Minibinder design against FlhD

The target was the flagellar transcriptional regulator FlhD from Thauera.

Target sequence: MKNEPFGEEVEELNLLYLMLAQRMLTQDRTSAKFRLKINDAVADVLLSLKPRQVRQLAACNQLLCRLVFDDAERFKALVENRRLEGLTGLHAAIVLASEGEDEAQ

Starting binder sequence: SEEEVREDIEDYREIFAFLLRKSPNPSALIRFIRATVDVIVAQVGGKNELGALYATELTKTANEVIDEFLANQ

A model of the two together, with the target as the first chain:
């Protein structure tokens, strides 16, 4: 029997991501677009997905979400500062990523 | 159509069962499933007969999956 590395964990994460994204867009589209870093066209596609399509997409063996930090120094600085404050480190990283509107190259 | 509703419900059943089967934190996932169902039900319920069927069957299916999971604990 052959196990794909991380296959089920990636599928689980993709399912949670897609369903959460749909819920966020349904409850507050403008806020959700900002937090997910997506435009109207992508938001419309996400909202149009039937659960069959969600299952198929989640099982594609690719991680659908990505880390919004593409600058290693900014990411490192967040980790170092937030570690000193303990329990809020990872939560604060998510909030700061959501508030960032310019993505550094 | 009613056939499309039943297809959606079966796909949701598979999703919920998949998420719960080896969860290290089932309480959090049960809350996630409940929140997801609540939003969908609010969107489709009360619009027409198909929406009412969707809302009823989705709620019933989610409860069945959760109850089945809890019974195996």
């Amino acid at each position: 029997m052959k196990n794909e590395p991380f296959g089920e964990e990636v599928e689980e994460l993709n399912l949670l991501y897609l369903m959460l994204a749909q819920r966020m867009l349904t409850q507050d589209r403008t806020s959700a677009k900002f937090r997910l870093k997506i435009n109207d066209a992508v938001a419309d596609v996400l909202l149009s997905l039937k659960p069959r399509q969600v299952r198929q997409l989640a099982a594609c063996n690719q991680l659908l979400c990505r880390l919004v930090f593409d600058d290693a120094e900014r990411f490192k600085a967040l980790v170092e500062n937030r570690r000193l404050e303990g329990l809020t480190g990872l939560h604060a990283a998510i909030v700061l990523a959501s508030e960032g509107e310019d993505e550094a190259q | 159509s009613e056939e499309e509703v039943r297809e959606d419900i079966e796909d949701y059943r598979e999703i919920f069962a998949f998420l719960l089967r080896k969860s290290p934190n089932p309480s959090a996932l049960i809350r996630f499933i409940r929140a997801t169902v609540d939003v969908i039900v609010a969107q489709v319920g009360g619009k027409n007969e198909l929406g009412a069927l969707y809302a009823t069957e989705l709620t019933k299916t989610a409860n069945e999956v959760i109850d089945e999971f809890l019974a195996n604990q």

All structures and effects described here are computational predictions, and none has been confirmed by experiment.

1. The V39T variant was predicted to bind the target worse than the starting design, which remained the incumbent. On binder helix 2, V39 had rested against target R23, T26 and Q27. Threonine still met R23 and T26 but traded the packing on Q27 for a hydrogen bond. The side chains are similar in shape, so the result suggested that nonpolar contact was worth more here than a bond that water could also supply.

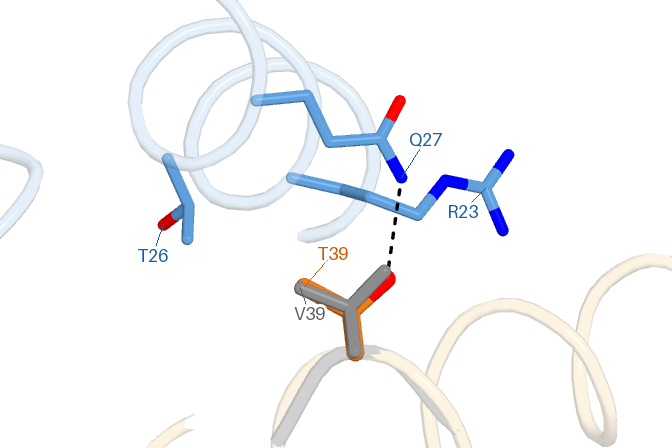
V39T beside target R23, T26 and Q27, with the old side chain in gray, the new one in orange and target residues in blue. These views use one predicted model apiece and draw its polar contacts as dashes; the discussion ignores those that don't recur across predictions.

2. Together, D8R, F32Y and A35T probably made no difference to predicted binding, and the incumbent stayed. On binder helix 1, D8R replaced a salt bridge to target K50 with a close approach of like charges. On helix 2, Y32 added hydrogen bonds to the backbone of target L16 and L20, while T35 lay against target R23 as alanine had. Gains and losses may have cancelled, but this variant could not separate them.

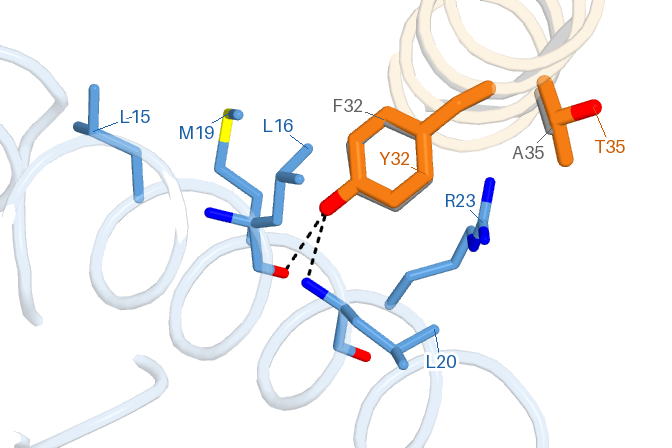
F32Y and A35T with target L15, L16, M19, L20 and R23.

3. Carrying V39S, the binder formed a weaker modelled interaction than the incumbent, and the substitution was dropped. Serine reached only target R23, giving up valine's contacts with T26 and Q27. Both hydroxyl-bearing replacements had now fared worse, which pointed to a need for nonpolar bulk at this position.

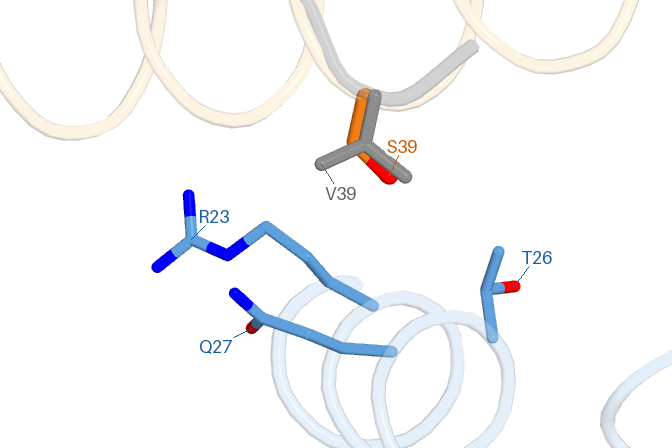
V39S with target R23, T26 and Q27.

4. The computed effect of D11G was to reduce target engagement, so the incumbent was kept. Binder D11, on helix 1, had formed salt bridges with target R52 and R55 and lain against P51, whereas glycine only grazed P51 and R52. Binder E14 picked up a salt bridge to target R52, apparently without making up the loss. An acid suits this pair of arginines, and glycine also tends to loosen a helix.

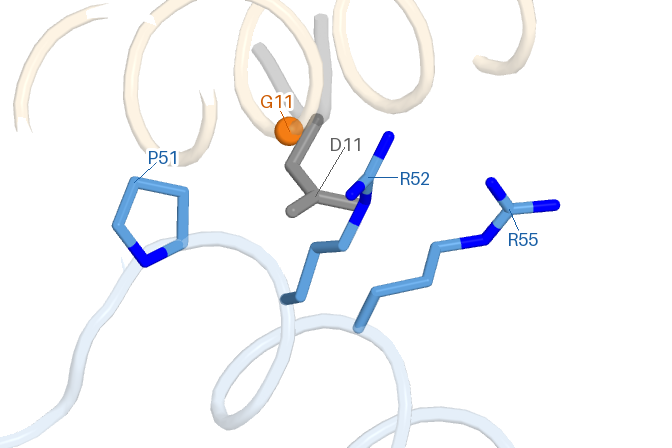
D11G with target P51, R52 and R55.

5. The F32Y variant was predicted to bind better and became the incumbent. The ring kept its place against target L16, M19 and L20, and the added hydroxyl brought hydrogen bonding to the backbone of L16 and L20. Gaining polar contacts while preserving the hydrophobic ones was the likely benefit. In hindsight, D8R, A35T or both may have masked that benefit in variant 2.

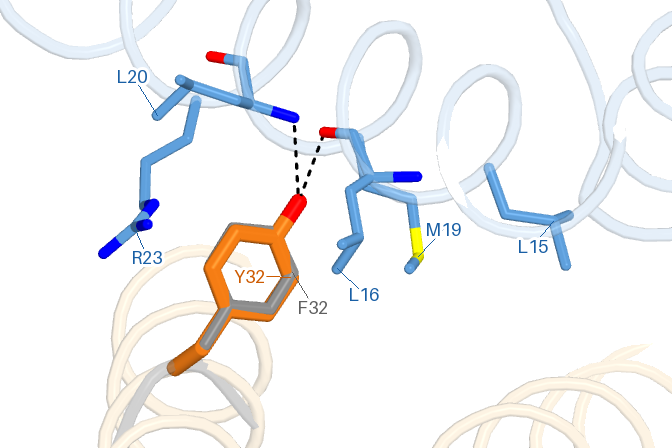
F32Y with target L15, L16, M19, L20 and R23.

6. The combination of D8G, L29M and Y54W probably impaired binding in the model and was not retained. Glycine at binder position 8 lost the salt bridge to target K50 and most of the contact with P51. On helix 2, M29 sat more firmly against target L16 than leucine had. On helix 3, W54 made no lasting contact, where tyrosine had brushed target P51. The missing salt bridge was a plausible cause, though none of the substitutions was tested alone.

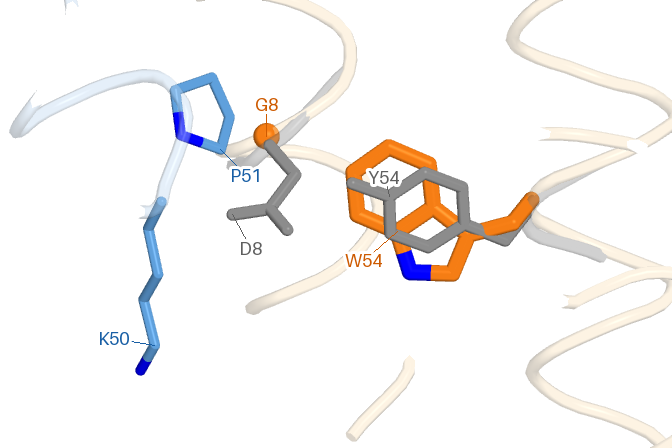
D8G and Y54W with target K50 and P51.

7. With A35L, the binder's predicted interaction matched that of the incumbent, which was left in place. Alanine on helix 2 had been only just in touch with target R23, and leucine settled against it. Arginine's aliphatic stem can accept such packing, but the extra contact seemed to be worth little.

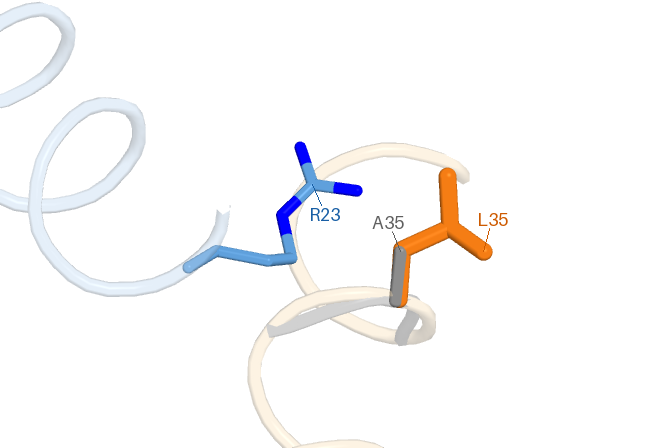
A35L with target R23.

8. The modelled effect of Y12W, F18N and L29I was to leave target engagement about level, and they were not carried forward. On binder helix 1, W12 added target M19 to the existing contact with P51. N18 kept target L15 but lost the contacts that phenylalanine had made with E11 and E12. On helix 2, I29 closed up against target L16, and elsewhere binder I15 gained target P51 and V54. Better packing at these sites may have offset the loss of the ring at position 18.

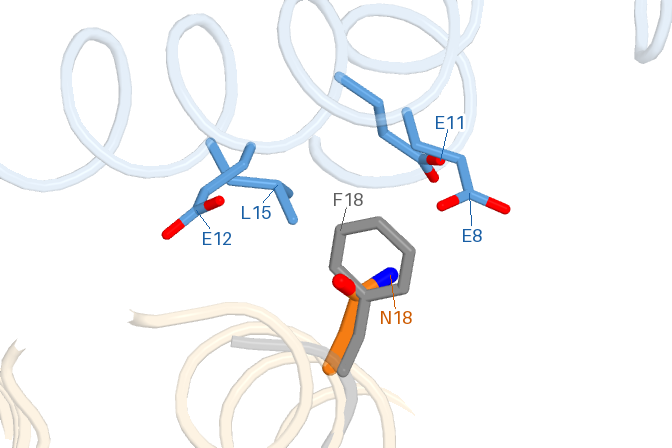
F18N with target E8, E11, E12 and L15.

9. The K22A variant was predicted to bind far worse and was discarded. Binder K22, on helix 1, had formed a salt bridge with target E8, while alanine made only a glancing contact with E12. Binder F18 gained contact with target E8, but the deficit remained large. Position 22 appeared to need a side chain that could reach E8, although this substitution removed charge and bulk at once.

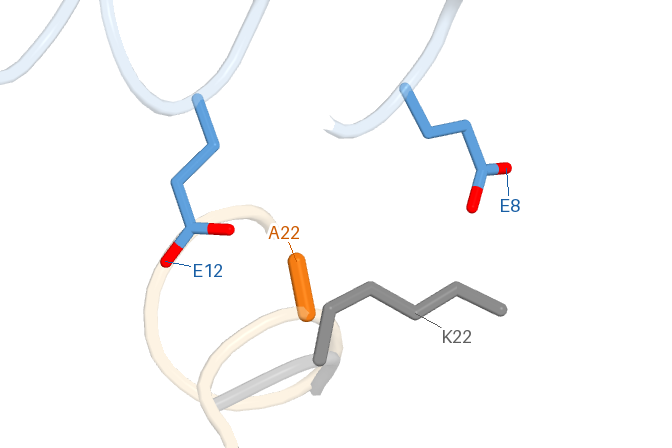
K22A with target E8 and E12.

10. F18M, A35V and T36F together probably had no effect on predicted binding, so the incumbent stood. Binder M18 held on to target E11 and L15 but lost E12. On helix 2, V35 and F36 made firmer contact with target R23 and M19, respectively, while binder I15 lost its contact with target M19. Packing seemed to have been redistributed with no net gain.

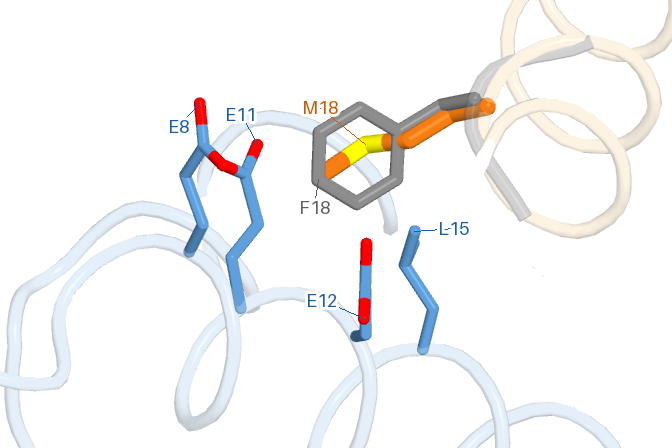
F18M with target E8, E11, E12 and L15.

11. Carrying K22V, Y32F and A42G, the binder formed a stronger computed interaction, and this variant became the incumbent. Binder V22 gave up the salt bridge but lay against both target E8 and E12, presumably along their methylene groups. The restored F32 lost the backbone hydrogen bonds and kept its packing on target L16, M19 and L20. Position 42, on helix 2, had no persistent target contact before or after. Binder Y12 also gained target M19, and binder F18 gained target E8. No single substitution could be credited, but neither the charge at position 22 nor the hydroxyl at position 32 was essential in this combination.

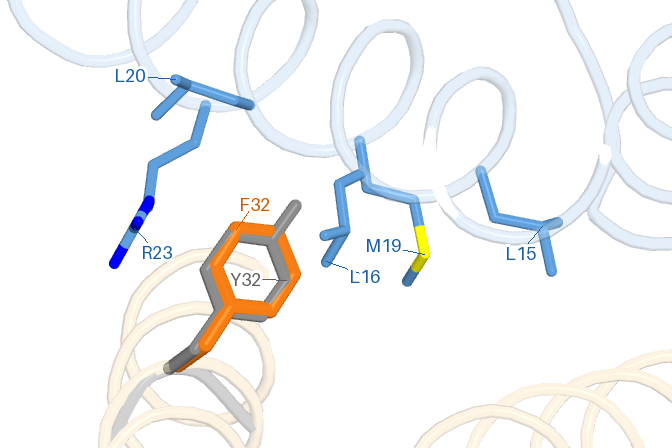
Y32F with target L15, L16, M19, L20 and R23.

12. The predicted effect of V22A was a large drop in target engagement, and valine was kept. Alanine still met target E12 but no longer reached E8. Since alanine had fared much worse than both lysine and valine, the common requirement appeared to be enough side chain to engage E8, whether through charge or through packing.

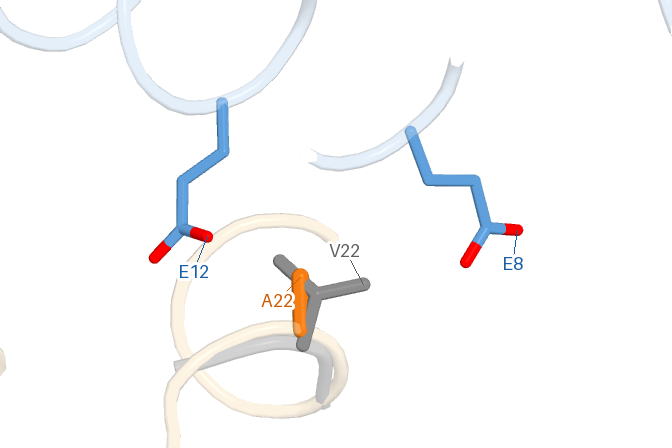
V22A with target E8 and E12.

13. The variant with D11Q, I15V and F16Q, all on binder helix 1, was expected to bind far worse and was set aside. Q11 formed a hydrogen bond to target R55 in place of the salt bridges to R52 and R55. The shorter V15 kept target L15, M19 and R55 but lost P51, and Q16 gave up phenylalanine's faint contact with target M19. Binder E7 and E14 formed new salt bridges to target R52 and R55, respectively, without rescuing the variant. The result agreed with D11G in favoring an acid at position 11, though thinner hydrophobic packing may have shared the blame.

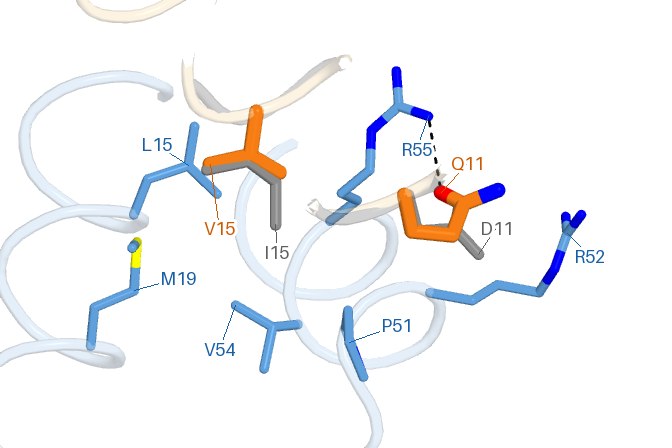
I15V and D11Q with target L15, M19, P51, R52, V54 and R55.

14. L29I probably improved binding in the model, and the variant became the incumbent. Leucine on binder helix 2 had only skimmed target E12 and L16, whereas isoleucine sat squarely against L16. Binder S23, in the loop between helices 1 and 2, also gained a hydrogen bond to target E12. The different branching may have seated this end of the binder better. Both I29 and M29 had reached target L16 earlier, in variants 8 and 6, where the accompanying substitutions could have hidden any benefit.

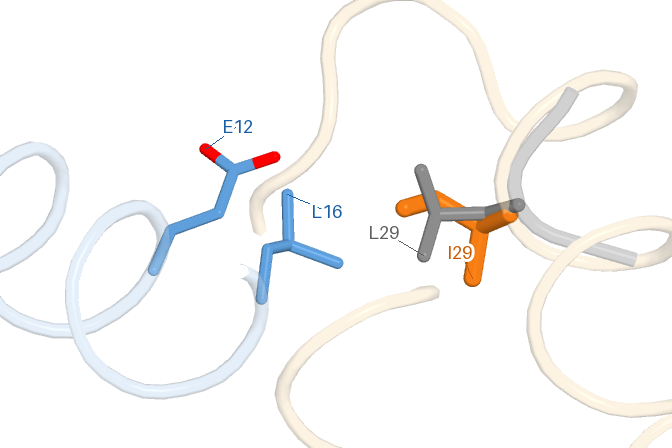
L29I with target E12 and L16.

15. With T36Y, the modelled interaction was about as strong as the incumbent's, and threonine was retained. Binder T36, on helix 2, had made only light contact with target M19 and R23. Tyrosine lay against both and formed a hydrogen bond to target Q22. However, binder Y12 lost target M19 and binder S23 lost its bond to target E12. As in the variant containing T36F, a large ring here seemed to rearrange the interface without improving it.

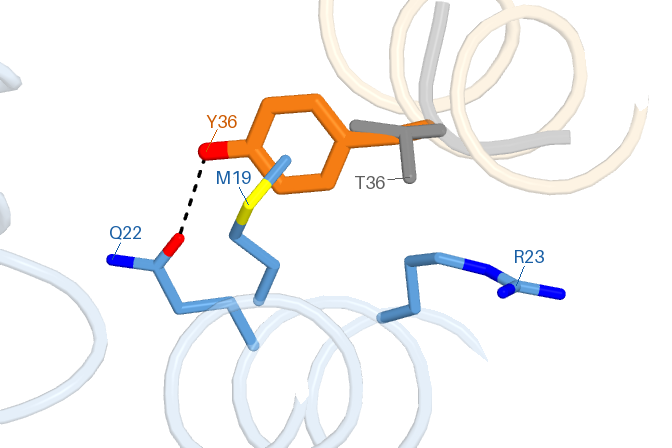
T36Y with target M19, Q22 and R23.

16. The computed effect of F18L was to reduce target engagement, and the substitution was not adopted. The ring of binder F18 had spread across target E8, E11, E12 and L15, while leucine touched only E11. The lost coverage was the likely cause. Asparagine and methionine had been tolerated here, but both had kept target L15 and both had come with other substitutions that may have compensated.

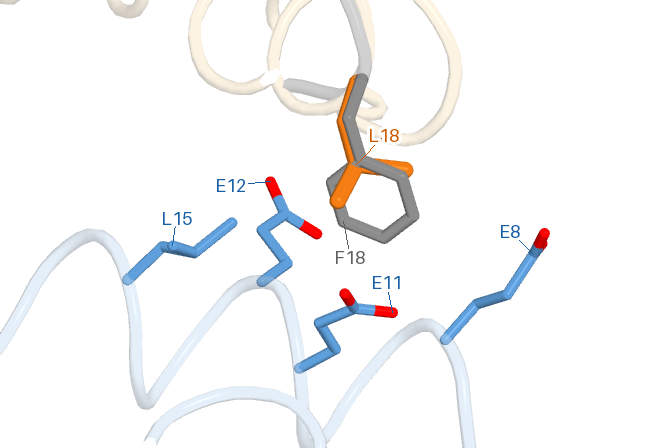
F18L with target E8, E11, E12 and L15.

The best design overall was variant 14, which differed from the starting binder by K22V, L29I and A42G. It was predicted to bind far better than the start, and its interface was modelled with confidence.

Final binder sequence: SEEEVREDIEDYREIFAFLLRVSPNPSAIIRFIRATVDVIVGQVGGKNELGALYATELTKTANEVIDEFLANQ

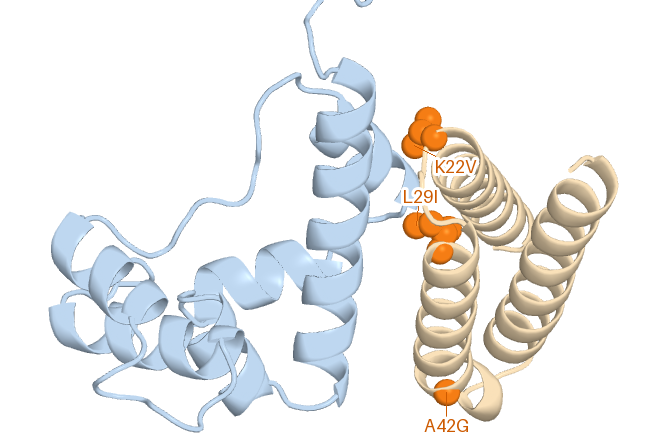
The whole final complex, with the target in pale blue, the binder in pale orange and the side chains that differ from the start as orange spheres.

The predictions favored a binder that covered the target's hydrophobic stretch of L15, L16, M19 and L20 with nonpolar side chains. Binder I15, L19, I29 and F32 did this, with isoleucine preferred over leucine at position 29. Position 32 was aromatic throughout: tyrosine helped on its own, but the best design carried phenylalanine. Further along, target R23, T26 and Q27 favored valine at binder position 39 over serine or threonine.

At the target's basic patch, the predictions favored acids, with binder D11 pairing with R52 and R55 and, on less direct evidence, binder D8 pairing with K50. The acidic patch of target E8, E11 and E12 rewarded coverage, supplied by the broad ring of binder F18 and a side chain at position 22 large enough to reach E8. Binder R21 and S23 added a salt bridge and a hydrogen bond there in the final model. The changes to avoid were alanine at position 22 above all, followed by leucine at 18, small polar residues at 39 and loss of the acid at 11. Extra bulk at binder positions 35 and 36 brought no predicted gain.